The target is a CheW-like domain-containing protein from Dactylosporangium.

Target sequence: MAITAVTEAPPGLSLVFGVGDLLCALALRDVVETIRPLPVQPLAGTSDFLLGVSVIRGVAVPVIDTARLLGARVERPCRFVTTRTEAYATGPVIGVLPVEPDPTRPPPPALAAAANRLVVAVGVLDSRPLLFLKTGQVRDGA

Starting minibinder sequence: MSREEQERVYREALRRFRKRPNATQEEAIRMIEDFIRRHKPKGGDQLIVVAIFFRALRRARREARQ

Structure prediction before any mutation:
Amino acid sequence: MAITAVTEAPPGLSLVFGVGDLLCALALRDVVETIRPLPVQPLAGTSDFLLGVSVIRGVAVPVIDTARLLGARVERPCRFVTTRTEAYATGPVIGVLPVEPDPTRPPPPALAAAANRLVVAVGVLDSRPLLFLKTGQVRDGA
Amino acid sequence: MSREEQERVYREALRRFRKRPNATQEEAIRMIEDFIRRHKPKGGDQLIVVAIFFRALRRARREARQ
């Protein structure tokens, strides 16, 4: 399933996708699109979760092996979920759902540290943990 | 990586690409690899560095075409 977010996505919606056995979510407003995996040019000497660089819509961006970053089972990617600055290699896209992080419940500190601050909250979807991810480590306009 | 650190890296990358606005993606990748080897940024900071270098290259290319 390919999803292209509109400029002013409604608040409270998230893109939900699989990463190994985990469920993850990104705020829909941060998602540009979901696409089939594209060729990745690797970078030598980097962390194992940095797959390399892909050209997406004419822009070279880093591609993240989300499973490796989160310590999940690594599988062949089903999709690249793209933002303005990055691409996340992921498992299957589940869909756009009305789920949001609970701002009063921060993630466990060990998880936050292990995921390099990528996980900002933990929720539940259909009795499974749902990891809310935060993008935008590179600020827009800089 | 702080906002100030990101800006410093961006300005330095931009300065380098302004001297070589025809740099290829492969040349940019080698510059990024050298930066990572020398500065050893951790995990997510590596993603930021990649994005910053390519943003700088895009800006330098746009300027050279004006």

Nothing here was measured in a lab: every structure and outcome is a computed prediction.

## Mutant 1: Q46V

Binder Q46, in helix 3, rests against target T46 and S47 and hydrogen-bonds to both the backbone and side chain of S47. Is Q46V worth pursuing for binding?

No, it is predicted to bind far worse, and no reliable complex emerges. Valine's side chain cannot form those hydrogen bonds, which probably explains the loss.

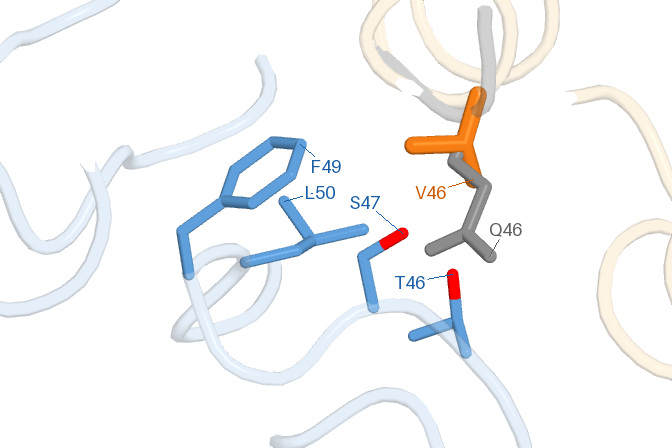
Q46V near target T46, S47, F49 and L50, with the old side chain gray, the new one orange and target residues blue. Each close-up shows one of several predicted models, with close polar atoms joined by dashes; the text follows the consensus of the predictions, so the two can differ.

## Mutant 2: Q46L

Leucine is closer in size to the glutamine that bonds with target S47. Does Q46L make the binder less effective?

Yes, far less effective in the prediction, with its placement uncertain. Hydrophobic bulk apparently cannot replace a polar tip.

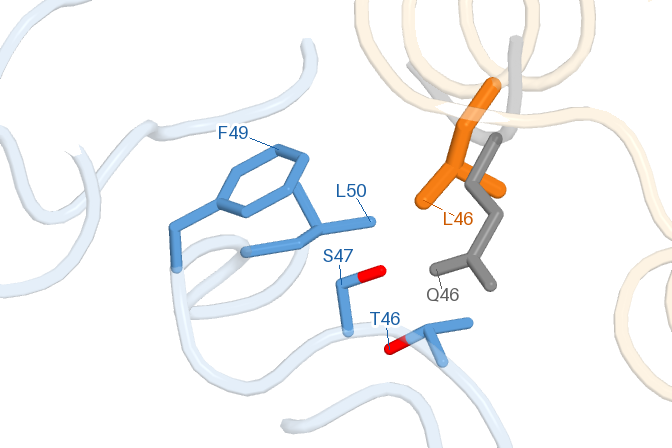
Q46L near target T46, S47, F49 and L50.

## Mutant 3: Q46G

Glycine removes the side chain that meets target T46 and S47. Where does Q46G land relative to the working design, still the starting sequence?

Far below it in predicted binding, with no dependable docking. The side-chain bonds are necessarily gone, and glycine may also loosen the helix.

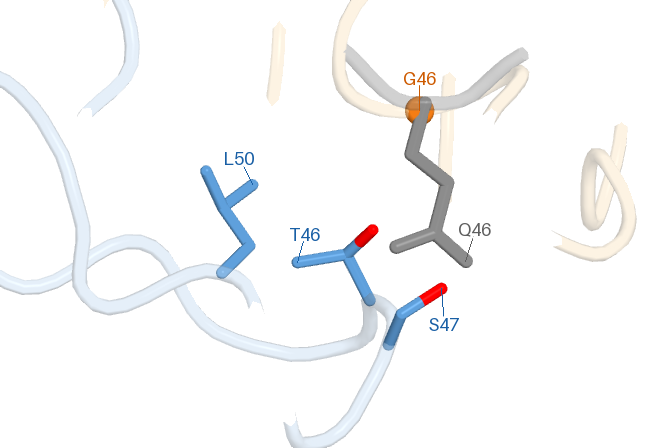
Q46G near target T46, S47 and L50.

## Mutant 4: F54I

Binder F54, in helix 3, lies against target V53 and A60. Does F54I give tighter, looser or the same binding?

Looser, as modelled. I54 keeps target A60 but trades V53 for V61. Binder V50 gains target L43, while binder Q46 and L47 stop packing against target S47 and F49, respectively. The broad ring probably fills this hydrophobic patch better.

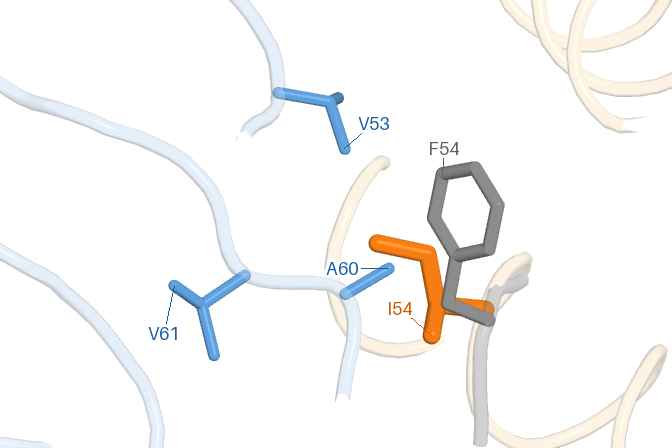
F54I near target V53, A60 and V61.

## Mutant 5: I29A

Binder I29, in helix 2, contacts target Q41, L43 and V53. Does I29A improve binding, or is it a liability?

Neither: it is predicted to be about neutral, and I29 stays. Alanine only grazes target Q41 and L43, and binder Q46 loses its packing against target S47. These contacts seem to contribute little.

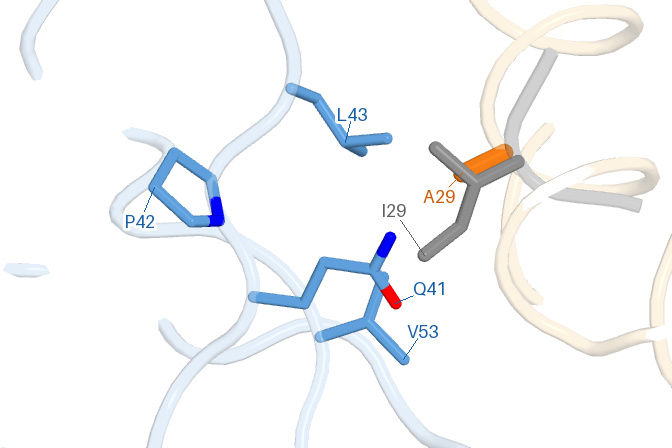
I29A near target Q41, L43 and V53.

## Mutant 6: A51L

Binder A51, in helix 3, touches target V138. Is there any binding penalty from A51L?

Yes, a penalty is predicted, although leucine adds target P62 and T85, and binder L47 gains target L118. The extra contacts do not explain the decline; perhaps leucine is too bulky to sit comfortably.

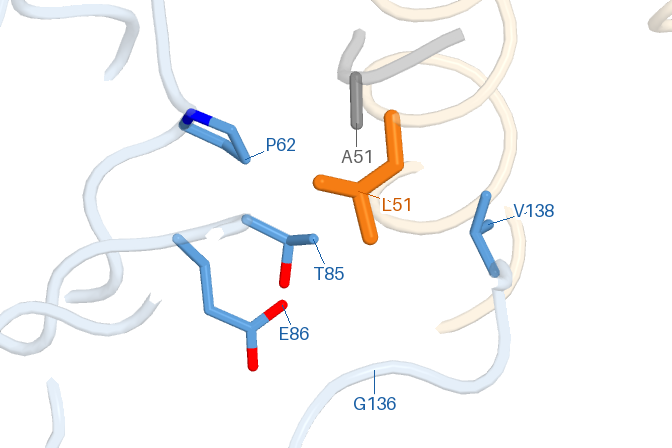
A51L near target P62, T85 and V138.

## Mutant 7: Q46N

Asparagine keeps the amide with which binder Q46 bonds to target S47, on a chain one carbon shorter. Is Q46N worth pursuing?

No, computed binding is far worse, and the complex is uncertain. Reach seems to matter as well as polarity.

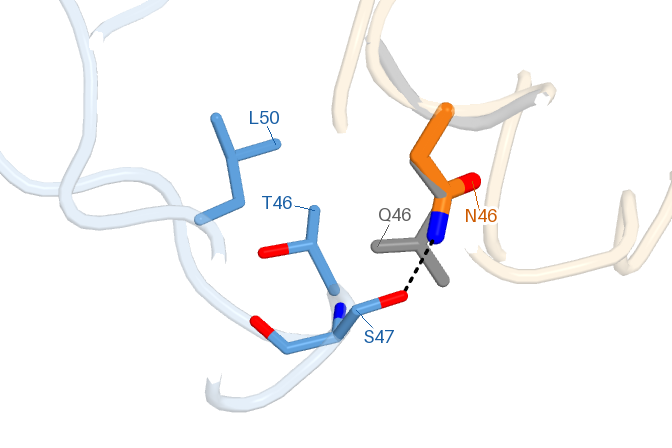
Q46N near target T46, S47 and L50.

## Mutant 8: R55F

Binder R55, in helix 3, hydrogen-bonds to the backbone of target R139. Does R55F render the binder less effective?

Yes, predicted binding weakens. The ring meets target T85 and V138, binder Y10 gains target G141, and binder Q46 stops packing against target S47. The new contacts apparently do not repay the lost hydrogen bond.

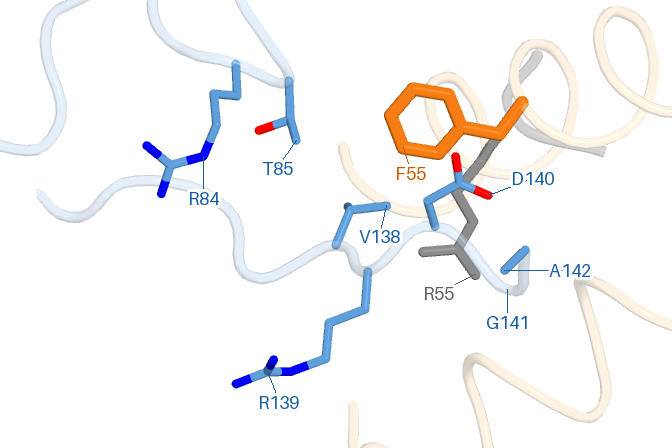
R55F near target T85, V138, R139 and G141.

## Mutant 9: E33K

Binder E33, in helix 2, lies against target L43 and A44 and hydrogen-bonds to the A44 backbone. Where does E33K land relative to the working design?

Far below it, by prediction, with no trustworthy binding arrangement. Glutamate probably accepts its bond from a backbone NH, which lysine's side chain cannot do.

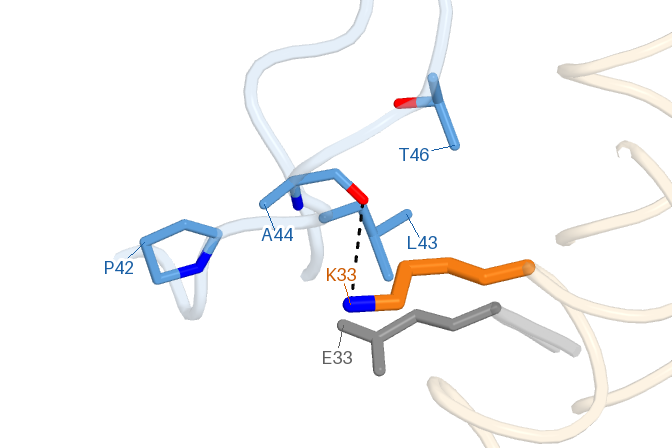
E33K near target P42, L43, A44 and T46.

## Mutant 10: Q46T

Threonine offers a hydroxyl in place of the amide that bonds to target S47. What is the verdict on Q46T: tighter, looser or the same?

Much looser, as computed, and the binder cannot be placed with confidence. Like asparagine, threonine is probably too short.

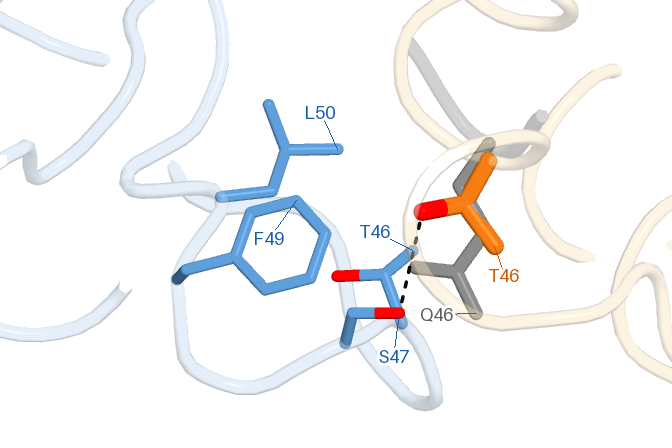
Binder substitution Q46T near target T46, S47, F49 and L50.

## Mutant 11: E33M

Methionine roughly matches the length of binder E33, which touches target L43 and bonds to A44. Is E33M an improvement or a liability?

It is a large predicted liability, leaving no convincing complex. Since a neutral replacement also suffers, the missing carboxylate is a likelier cause than charge reversal alone.

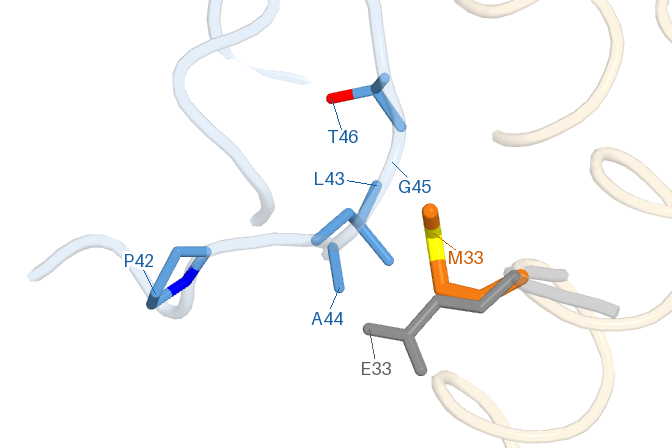
E33M laid onto the earlier design's pose, near target L43, A44 and G45.

## Mutant 12: Q46E

Glutamate has the shape of binder Q46, which meets target T46 and S47, but carries a negative charge. Any binding penalty from Q46E?

None; it is a predicted bonus, and Q46E joins the working design. E46 keeps the same packing and hydrogen bonds. A charged acceptor with the same reach may strengthen those bonds, though the contacts alone show no reason for the gain.

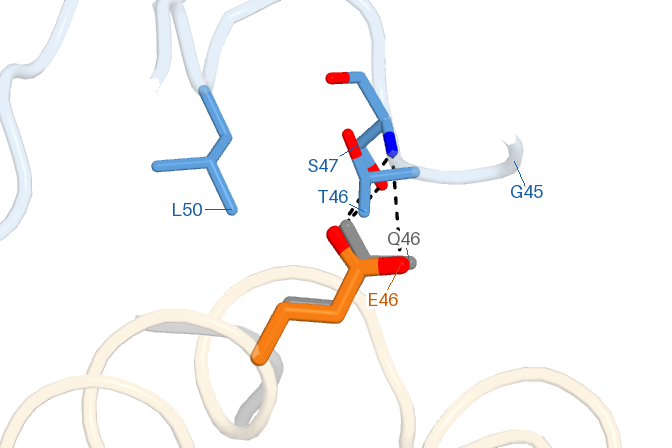
Q46E near target G45, T46, S47 and L50.

## Mutant 13: I32M

In the new working design, binder I32 in helix 2 presses against target L43. Is I32M worth pursuing?

No, it is expected to bind far worse. Methionine only brushes target L43. The stiffer, branched isoleucine probably provides a snug fit that a flexible chain misses.

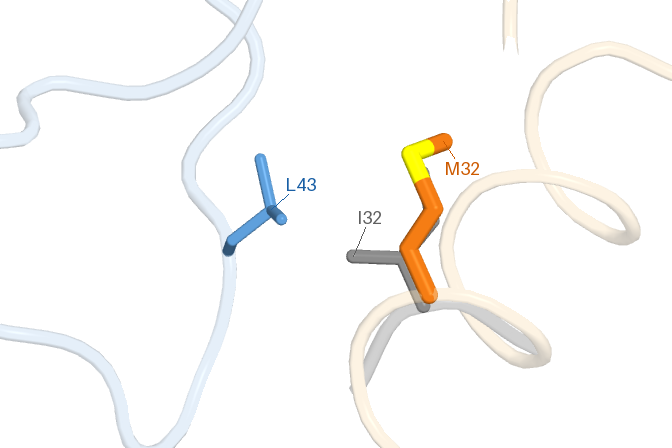
I32M beside target L43.

## Mutant 14: E33D

Aspartate keeps the charge of binder E33 but shortens the chain that reaches target L43 and A44. Does E33D make the binder less effective?

Yes, much less so in the prediction, and its position becomes doubtful. The carboxylate apparently needs glutamate's length to reach the target backbone.

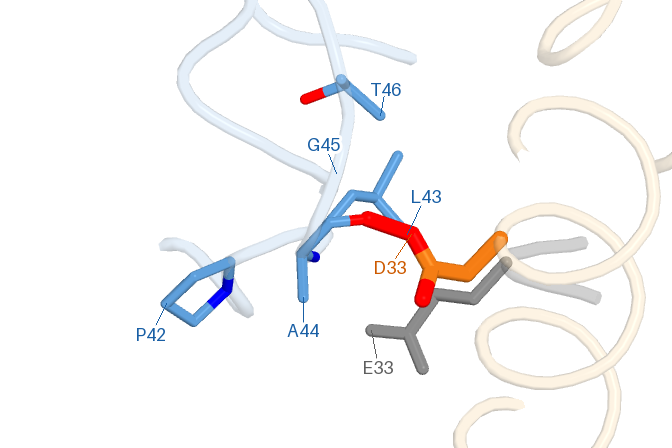
E33D near target L43, A44 and G45.

## Mutant 15: A51T

Threonine adds modest bulk and a hydroxyl where binder A51 touches target V138. Where does A51T land relative to the working design?

Above it in predicted binding, so A51T is carried forward with Q46E. T51 keeps target V138, nestles against target T85 and hydrogen-bonds to its backbone. That bond and a smaller size may explain why threonine helps where leucine hurts.

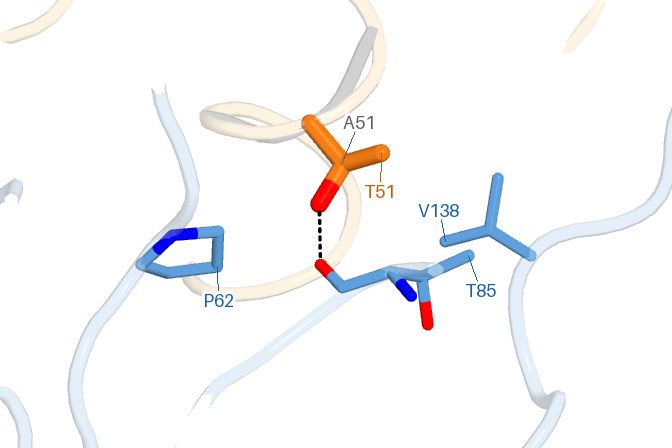
A51T near target P62, T85 and V138.

## Mutant 16: Q25S

Binder Q25, in helix 2, hydrogen-bonds to target Q41. Is binding tighter, looser or the same with Q25S?

Far looser, as modelled. Serine makes no lasting contact with the target, probably because it cannot span the gap.

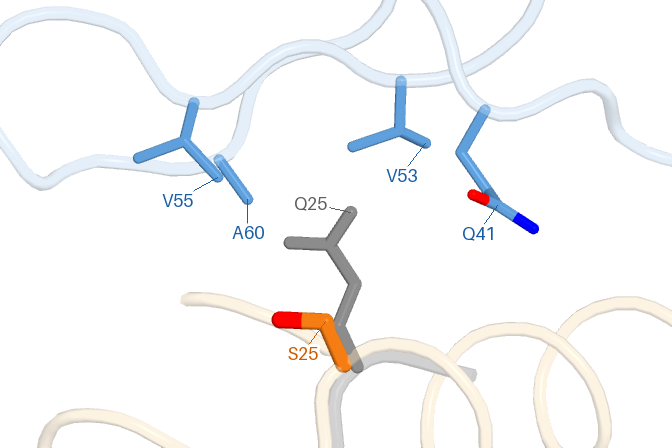
Q25S near target Q41, V53, V55 and A60.

## Mutant 17: L47T

Binder L47, in helix 3, now contacts target L50, P62 and I64. Does L47T improve binding, or is it a liability?

It improves predicted binding and joins the working design. T47 keeps target P62 and I64 but gives up L50. The contacts do not explain the gain; a smaller residue may let the helix settle better.

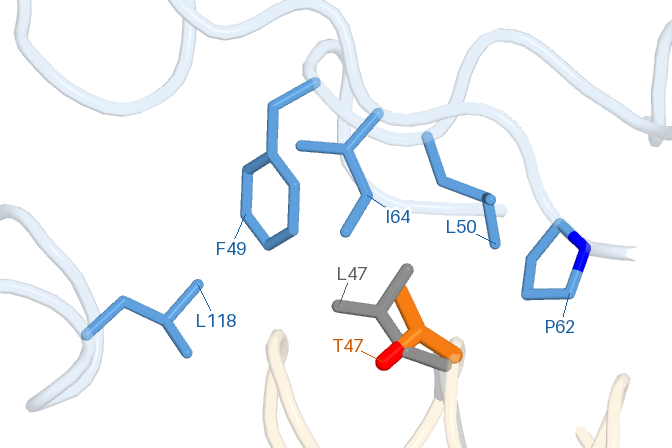
L47T near target L50, P62 and I64.

## Mutant 18: R58V

Binder R58, in helix 3, only skims target V59 and A60. Does R58V carry a binding penalty?

Yes, a large one is predicted. Valine has no consistent target contact, but losing so light a touch hardly explains the drop. The lost charge or valine's poorer fit in helices might contribute.

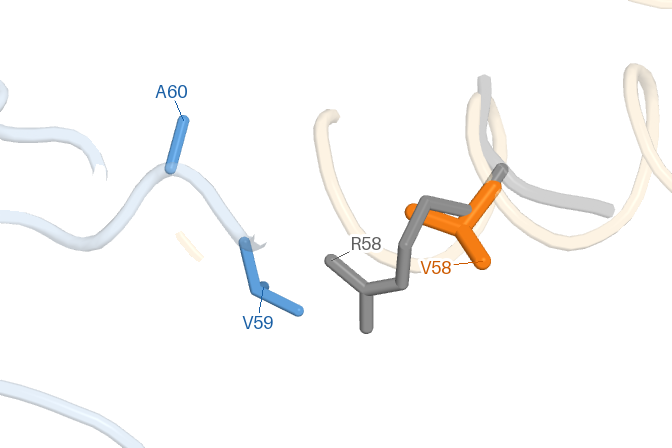
R58V near target V59 and A60.

## Mutant 19: E46Q

Binder E46 rests against target T46 and S47 and hydrogen-bonds to S47. With binder T47 and T51 in place, is the reversal E46Q worth pursuing?

Not for binding, which is predicted to be about unchanged, so E46 stays. Glutamine keeps the hydrogen bonds but stops packing against target S47, and binder I36 loses target T46. Glutamate's earlier advantage seems to depend on its surroundings.

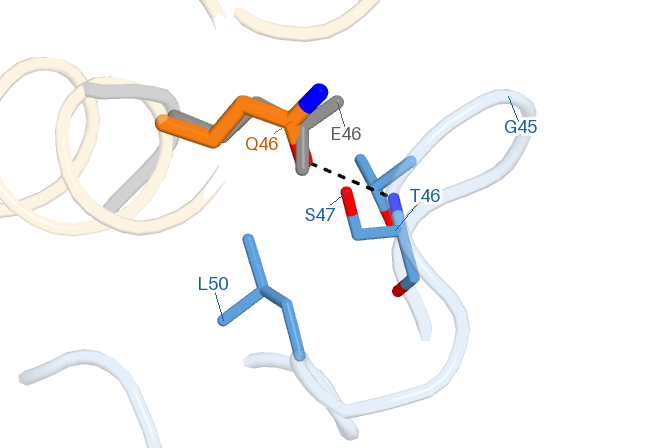
E46Q near target G45, T46, S47 and L50.

## What the predictions favor

The best design is Q46E+L47T+A51T, with a confidently modelled interface and far better predicted binding than the start.

Final sequence: MSREEQERVYREALRRFRKRPNATQEEAIRMIEDFIRRHKPKGGDETIVVTIFFRALRRARREARQ

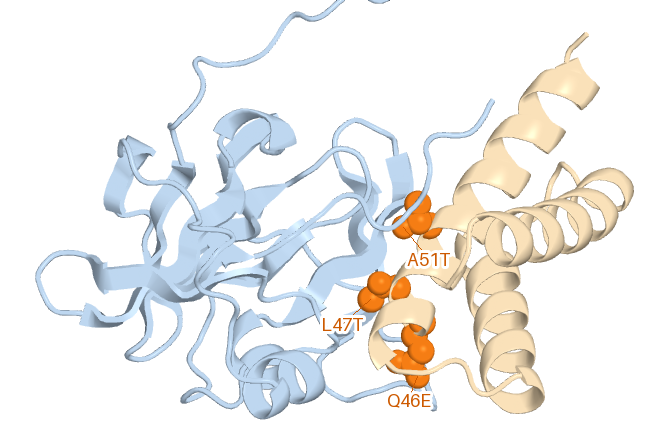
The final complex, with the target pale blue, the binder pale orange and side chains that differ from the start as orange spheres.

The predictions favor polar side chains long enough to reach their hydrogen-bond partners, often on the target backbone. That means glutamate or glutamine at binder position 46 for target S47, glutamate at 33 for target A44, glutamine at 25 for target Q41, and arginine at 55 for target R139.

For packing, they favor binder I32 against target L43 and the ring of binder F54 against target V53 and A60, while position 29 tolerates alanine. Compact threonines suit binder position 47, beside target P62 and I64, and position 51, bonded to target T85.

They argue against shortening the long polar side chains or making them hydrophobic, placing a bulky leucine at 51, and replacing binder R58 with valine, however light its contact looks.